The surface this binder covered was a mostly helical patch with a short strand alongside, mixing aromatic and aliphatic side chains with charged and polar ones. It belonged to a RelE/ParE family toxin from a gammaproteobacterial type II toxin-antitoxin system, and the binder was a nanobody. All structures and effects on binding here came from a prediction model, and nothing was measured.

Target sequence, possibly one domain of the toxin: MEIKWLRKAIANIEAEFRYIAEEHPQAAERFINEVWRLTQLLKEQPAMGQEGRVPETRELILHNYPYIIPYRVRNNTIQVLRVFHSHRRTPTKW

Starting nanobody: QVQLQESGGGLVQPGGSLRLSCAASGSVGLLPNMGWYRQAPGKQREQVATISIVGNTDYADSVKGRFTISRDNAKNTVYLQMNSLKPEDTAVYYCNALNLFSTTGPTESWGQGTQVTVSS

Co-folded model of the target and the binder:
Amino acid sequence: MEIKWLRKAIANIEAEFRYIAEEHPQAAERFINEVWRLTQLLKEQPAMGQEGRVPETRELILHNYPYIIPYRVRNNTIQVLRVFHSHRRTPTKW
Amino acid sequence: QVQLQESGGGLVQPGGSLRLSCAASGSVGLLPNMGWYRQAPGKQREQVATISIVGNTDYADSVKGRFTISRDNAKNTVYLQMNSLKPEDTAVYYCNALNLFSTTGPTESWGQGTQVTVSS
């Protein structure tokens, strides 16, 4: 099963990395490594995220960072839709 | 696509030094890892050194203490300072960059290589 990133998800990662890196470069690297690590686990466990608010979507929660990663599974492919900072540390919706 | 261009190779005597450079261009984005690999005639390509976007490094045992990798993220350029060169360092040196976050999945880019020859 492959992972594909929507352009907006890529832009989200780049913006958040640069934002964090201004003050905390090592935390910025941990952020991108954690995003990578968790999304790679989806190859083996596509349902590991919580059920998303949009039908046929799920959400990964980065517990050490206030970020949510919505994704969907289509045609044996995991599509990463966004990476965004939640309005709350325990997000409940998009 | 990311394109990689190496420079700085050449002929040097044992104990000498060289500095390799590799500039990334094109649709670069974030390059979480960049590095240098080498391939001597008749041998498999081997990792020499890698460096993360925040400067974490990893070196092959055979080059520790002699080679130093660094990068300039503003220029998307990675460097390899090679000191105390030995004949066994003779190889084609390849730049490598990994783009983890792309619309088509992770991509790995390689330069065309630069020859380093250590000989009397």

Numbering is sequential along each chain, rather than following an antibody scheme. Every substitution was made in the nanobody, and each trial was built on and compared with the baseline, meaning the best design up to that point. The model could not place the starting nanobody on the target with confidence.

In trial 1, methionine in place of Asn56, in CDR2, appeared to compromise predicted binding. A small amide that could hydrogen bond gave way to a longer, greasy side chain. Neither design had a reliable placement, so contacts could not explain the result, and Asn56 stayed.

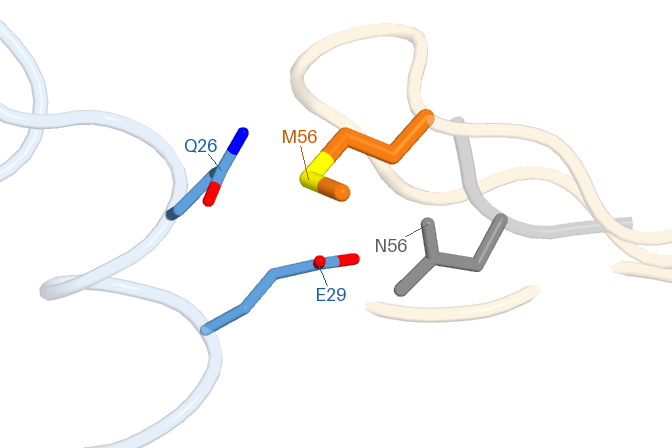
Methionine in place of Asn56 near target Gln26 and Glu29, with the old side chain gray, the new one orange and target residues blue. Only one of the repeated predictions is pictured each time, with dashes for its possible hydrogen bonds; a bond that most other predictions lack is treated as absent in the text.

Trial 2 put alanine in place of Ser102, in CDR3, and the prediction fell below the baseline. This removed only a hydroxyl, but with both complexes uncertain, there was no telling what that group had been doing. The serine was kept.

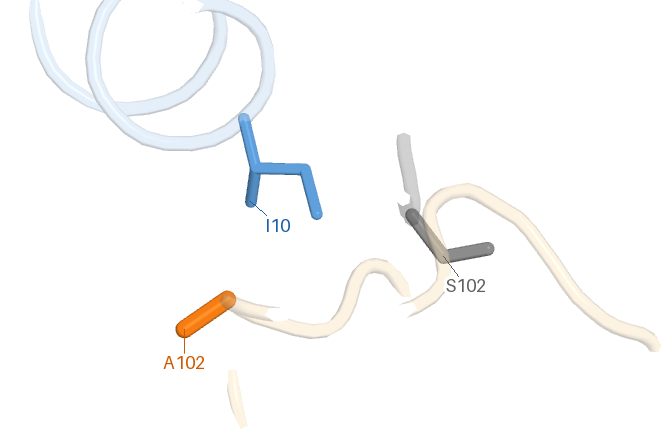
Alanine in place of Ser102 near target Ile10, with the old binder laid onto the new pose.

Trial 3, with glutamate in place of Ser27 and isoleucine in place of Leu31, both in CDR1, was predicted to be favorable for binding. The nanobody now had a definite placement, in which Glu27 grazed target Arg7 and Ile31 made no consistent contact. An acid near an arginine may have helped, or the beta-branched isoleucine may have shaped the loop, but the two could not be separated. Both entered the baseline.

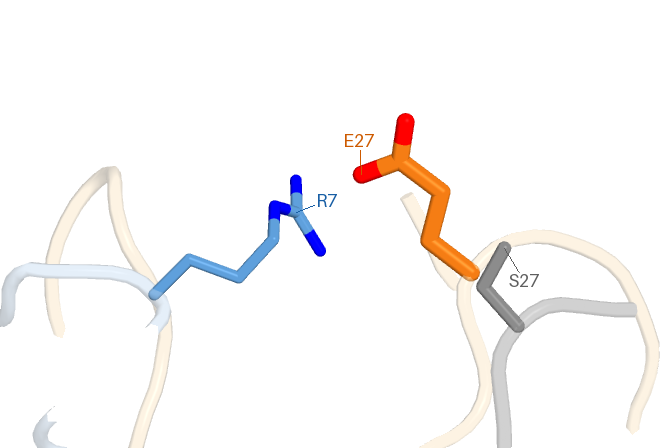
Glutamate in place of Ser27, with target Arg7.

For trial 4, alanine in place of Asn99, in CDR3, was compared with the new baseline, and its modelled binding was judged equivalent. Neither side chain reliably reached the target, so there was no interface contact to lose. Asn99 remained.

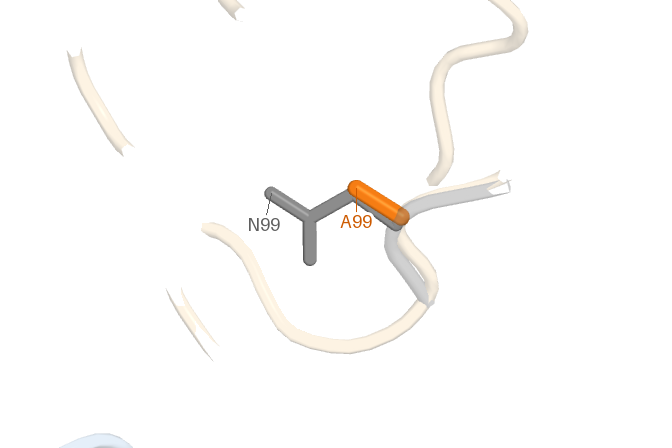
Alanine in place of Asn99, with no target residue close enough to be drawn.

In trial 5, serine in place of Glu27 together with glycine in place of Pro32, in CDR1, seemed to diminish predicted affinity. Glu27 had brushed target Arg7 and the nanobody's Pro32 had rested against target Ile32, whereas the variant could not be placed reliably. Losing the charge, loosening the loop with glycine, or both could have been responsible. The pair was dropped.

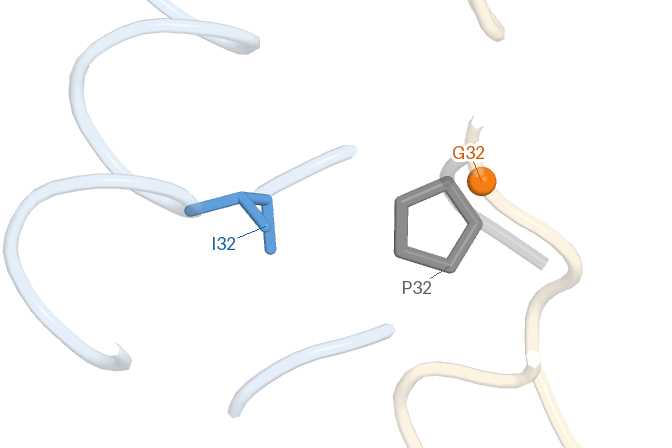
Glycine in place of the nanobody's Pro32, with target Ile32.

Trial 6 combined proline in place of Ser52, in CDR2, with isoleucine in place of Leu100, in CDR3, and appeared to weaken computed binding. Ser52 had hydrogen bonded to target Glu29, and Leu100 had lain against target Trp36. Proline cannot donate such a bond, and isoleucine branches closer to the backbone than leucine, so either might explain why the placement became uncertain. Neither was kept.

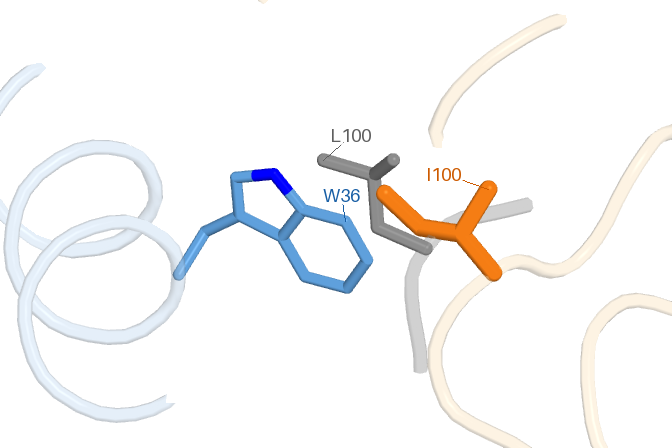
Isoleucine in place of Leu100, with target Trp36.

In trial 7, glycine in place of Leu100 was predicted to be level with the baseline. The contact with target Trp36 dwindled to a graze, but backbone hydrogen bonds appeared from the nanobody's Thr103 to target Trp5 and from its Gly105 to target Ile3. A more flexible CDR3 may have traded side-chain burial for pairing with the target's strand. With no net gain, Leu100 stayed.

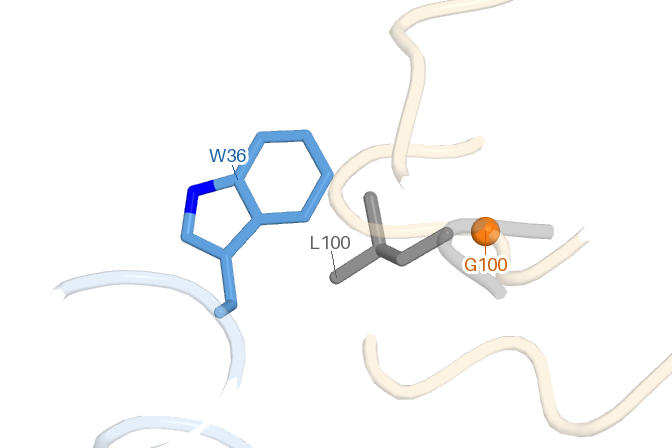
Glycine in place of Leu100, with target Trp36.

Trial 8, with phenylalanine in place of Leu100 and tyrosine in place of Phe101, was unfavorable for modelled binding. Leu100 had covered part of target Trp36, while Phe101 had nestled among target Trp5, Ile13, Ile32 and Trp36. The variant had no dependable placement and was discarded. A hydroxyl could be costly in such a hydrophobic pocket, though the extra bulk at position 100 might equally have been the problem.

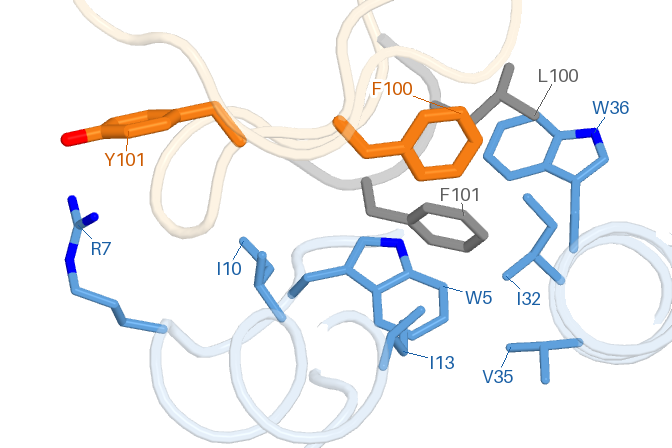
Phenylalanine in place of Leu100 and tyrosine in place of Phe101, laid onto the earlier pose, with target residues including Trp5, Ile13, Ile32 and Trp36.

Trial 9 tested lysine in place of Val54, in CDR2, and its predicted binding was judged far worse. Valine had fitted against target Phe17, Pro25 and Glu29, and with lysine the model could no longer settle on a placement. The nearby glutamate might seem to invite a positive charge, but the spot probably suited a compact, nonpolar group better. Val54 was retained.

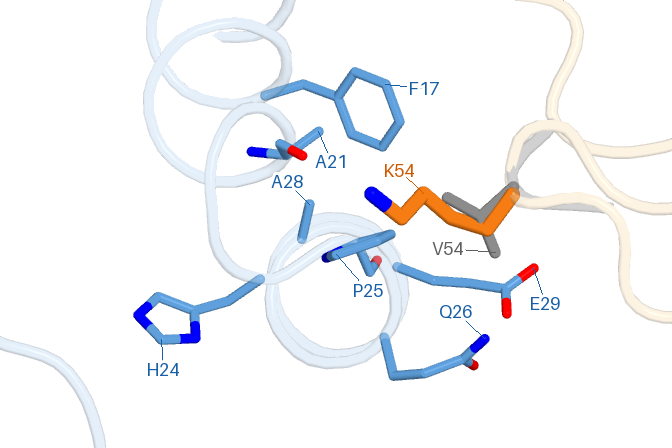
Lysine in place of Val54, laid onto the earlier pose, with target residues including Phe17, Pro25 and Glu29.

In trial 10, asparagine in place of the nanobody's Pro32 seemed to enhance predicted affinity. Proline had pressed against target Ile32 and asparagine only skimmed it, so the contacts did not account for the gain. Releasing proline's backbone constraint may have let CDR1 sit more comfortably. Asn32 joined the baseline.

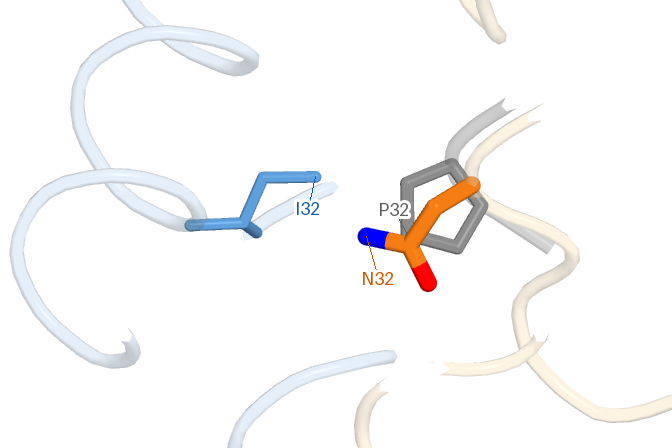
Asparagine in place of the nanobody's Pro32, with target Ile32.

In trial 11, leucine in place of Val54 appeared to compromise modelled binding. Leucine met the same target residues as valine: Phe17, Pro25 and Glu29. Since the partners and the nonpolar character were unchanged, the likely issue was size or shape, which would also fit the lysine result. Valine stayed.

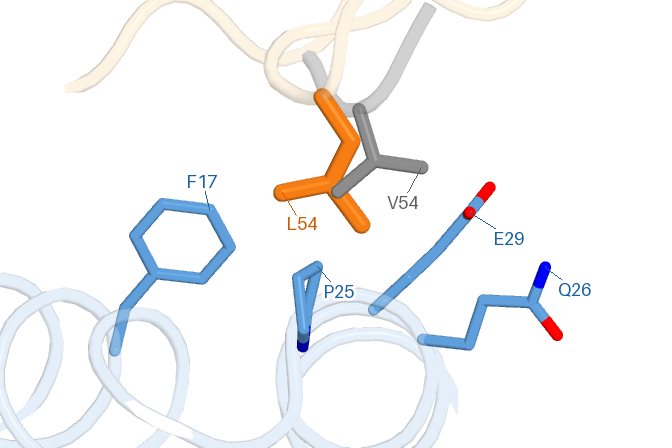
Leucine in place of Val54, with target Phe17, Pro25, Gln26 and Glu29.

Trial 12 put valine in place of Gly29, in CDR1, and the prediction came out even with the baseline. Glycine had lightly touched target Glu14 and Arg18, while valine sat firmly against Glu14. Next door, the nanobody's Leu30 gained contact with target Ile13 and lost it with target Ile32. Contacts seemed to have been rearranged without benefit, and the substitution was not adopted.

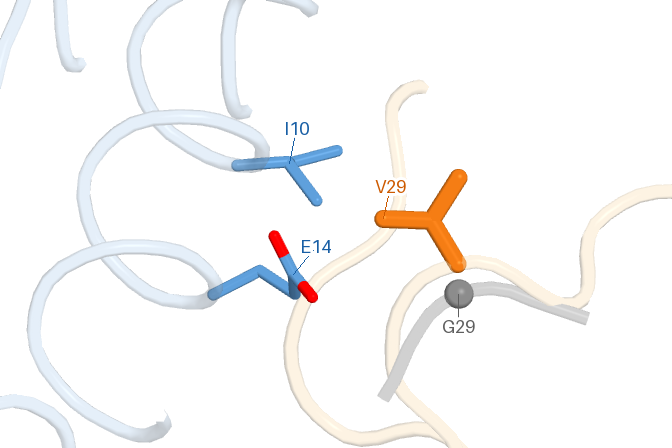
Valine in place of Gly29, with target Ile10 and Glu14.

Trial 13, alanine in place of Pro106, in CDR3, was favorable for predicted binding. Both residues lay against target Trp36, and the nanobody's Leu30 lost its contact with target Ile32, so the interface offered no obvious explanation. As at position 32, a freer backbone was a plausible cause. Ala106 was carried forward.

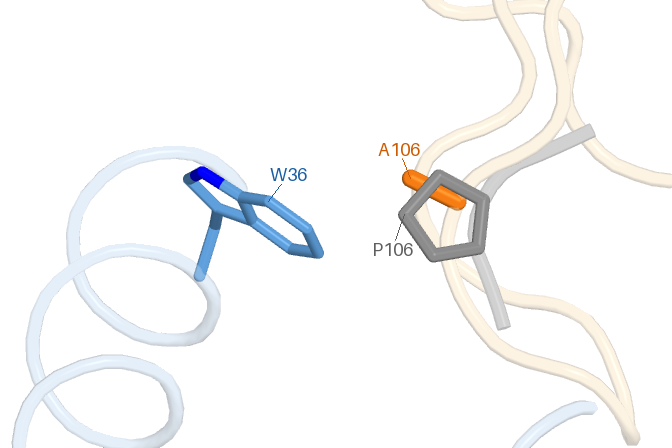
Alanine in place of Pro106, with target Trp36.

Trial 14 paired serine in place of Gly29 with glutamate in place of Ala106, and its computed binding was judged better. Glycine had grazed target Glu14, and serine grazed both that residue and target Ile10. Glu106 gave up alanine's contact with target Trp36 and found no regular partner. Elsewhere, the nanobody's Ser102 gained a backbone hydrogen bond with target Trp5, while its Thr103 left target Arg7. Pairing with the strand may have outweighed the losses, but neither substitution could be credited alone. Both were kept.

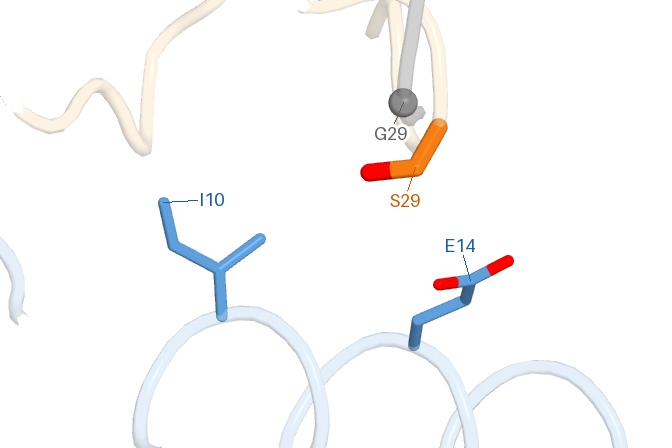
Serine in place of Gly29, with target Ile10 and Glu14.

In trial 15, methionine in place of Ser29 seemed to leave predicted affinity intact. Where serine had only skimmed the helix, methionine lay along target Ile10, Ala11 and Glu14, but the nanobody's Leu30 lost contact with target Phe17. As with valine, a larger side chain here apparently gained ground at some cost to its neighbor. Ser29 remained.

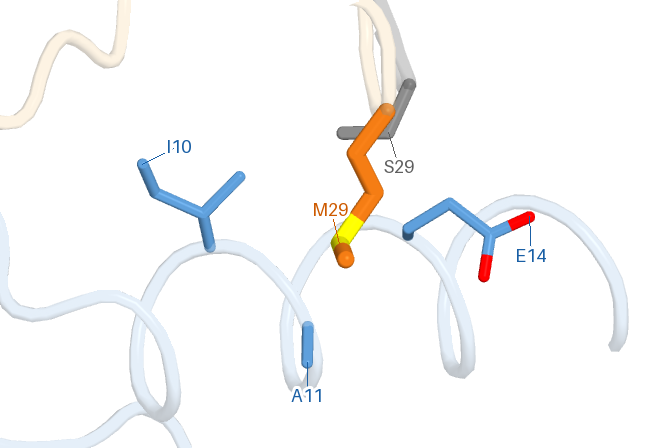
Methionine in place of Ser29, with target Ile10, Ala11 and Glu14.

In trial 16, threonine in place of Val54 together with arginine in place of Phe101 appeared to compromise predicted binding severely. Val54 had sat against target Phe17, Pro25 and Glu29, and Phe101 among target Trp5, Ile13, Ile32 and Trp36. The variant could not be placed with any confidence and was dropped. Putting a charge into a greasy pocket was an obvious suspect, but threonine also made the other site more polar, and their shares were unknown.

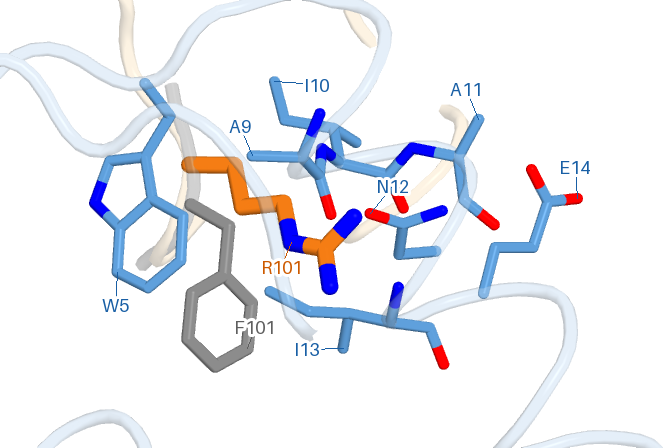
Arginine in place of Phe101, laid onto the earlier pose, with target residues including Trp5, Ile10 and Ile13.

Trial 17 returned to alanine in place of Asn99, and the prediction put it above the baseline. Again, neither residue made consistent contact with the target, so any benefit was presumably indirect. The same substitution had been neutral in trial 4, suggesting that its effect depended on the intervening changes in CDR1 and CDR3. Ala99 was adopted.

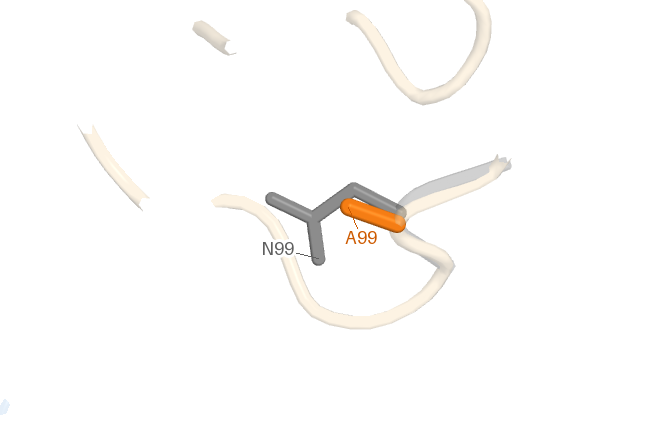
Alanine in place of Asn99, with no target residue near enough to show.

Trial 18, with leucine in place of Ile31 and proline in place of Asn32, was strongly unfavorable for modelled binding. Position 31 had no consistent target contact either way. Asn32 had lightly touched target Glu29, Ile32 and Asn33, whereas proline leaned on Ile32 alone, and the nanobody's Ser29 gained a hydrogen bond to target Glu14. These changes hardly explained so large a drop. A less suitable CDR1 shape would agree with trial 10, although the leucine may also have contributed. Both reversions were discarded.

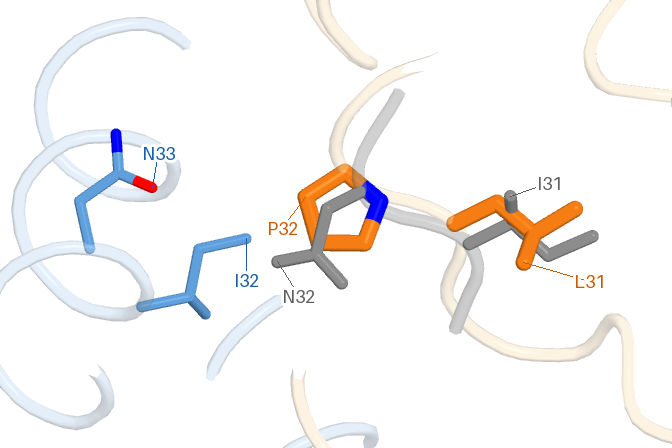
Leucine in place of Ile31 and proline in place of Asn32, with target Ile32 and Asn33.

The best design overall was therefore the one from trial 17, which differed from the start by Glu27, Ser29, Ile31, Asn32, Ala99 and Glu106. It was predicted to bind far better than the starting nanobody, with a confidently modelled interface.

Final nanobody: QVQLQESGGGLVQPGGSLRLSCAASGEVSLINNMGWYRQAPGKQREQVATISIVGNTDYADSVKGRFTISRDNAKNTVYLQMNSLKPEDTAVYYCNALALFSTTGETESWGQGTQVTVSS

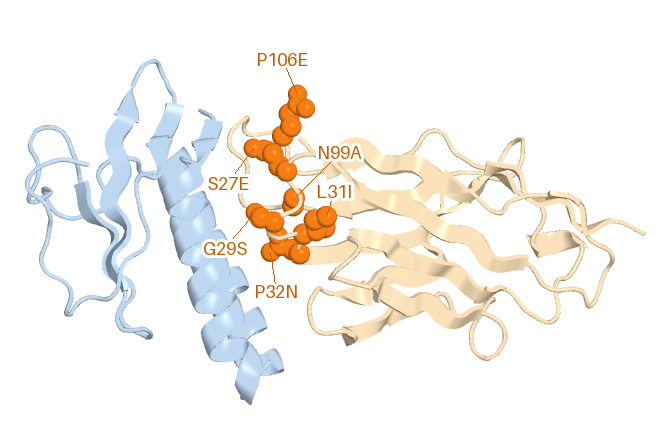
The whole final complex, with the target pale blue, the binder pale orange and side chains that differ from the start as orange spheres.

Taken together, the predictions favored a hydrophobic center with hydrogen bonds around its rim. In the final model, the nanobody's Phe101 filled the pocket formed by target Trp5, Ile13, Ile32 and Trp36, and its Leu30 lay against target Ile13, Glu14 and Ile32. Its Leu100 covered Trp36, though glycine there had done about as well. In CDR2, Ile53 and Val54 met target Phe17, with the compact valine also fitting against target Pro25 and Glu29. At the rim, small polar side chains suited the target: Ser52 hydrogen bonded to its Glu29, and Asn56 to its Gln26 and Glu29. In CDR3, Ser102 paired through its backbone with target Trp5, and Thr103 rested against target Arg7.

The predictions argued against longer or charged side chains at nanobody position 54, methionine at 56, alanine at 102 and proline at 32 or 106, and extra bulk at 29 bought nothing. They also counselled caution with polar groups at 101 and proline at 52, although those were only tried alongside other substitutions. The substitutions that lasted all lay outside the main contacts, so what the predictions favored was keeping the anchoring side chains and tuning the loops that presented them.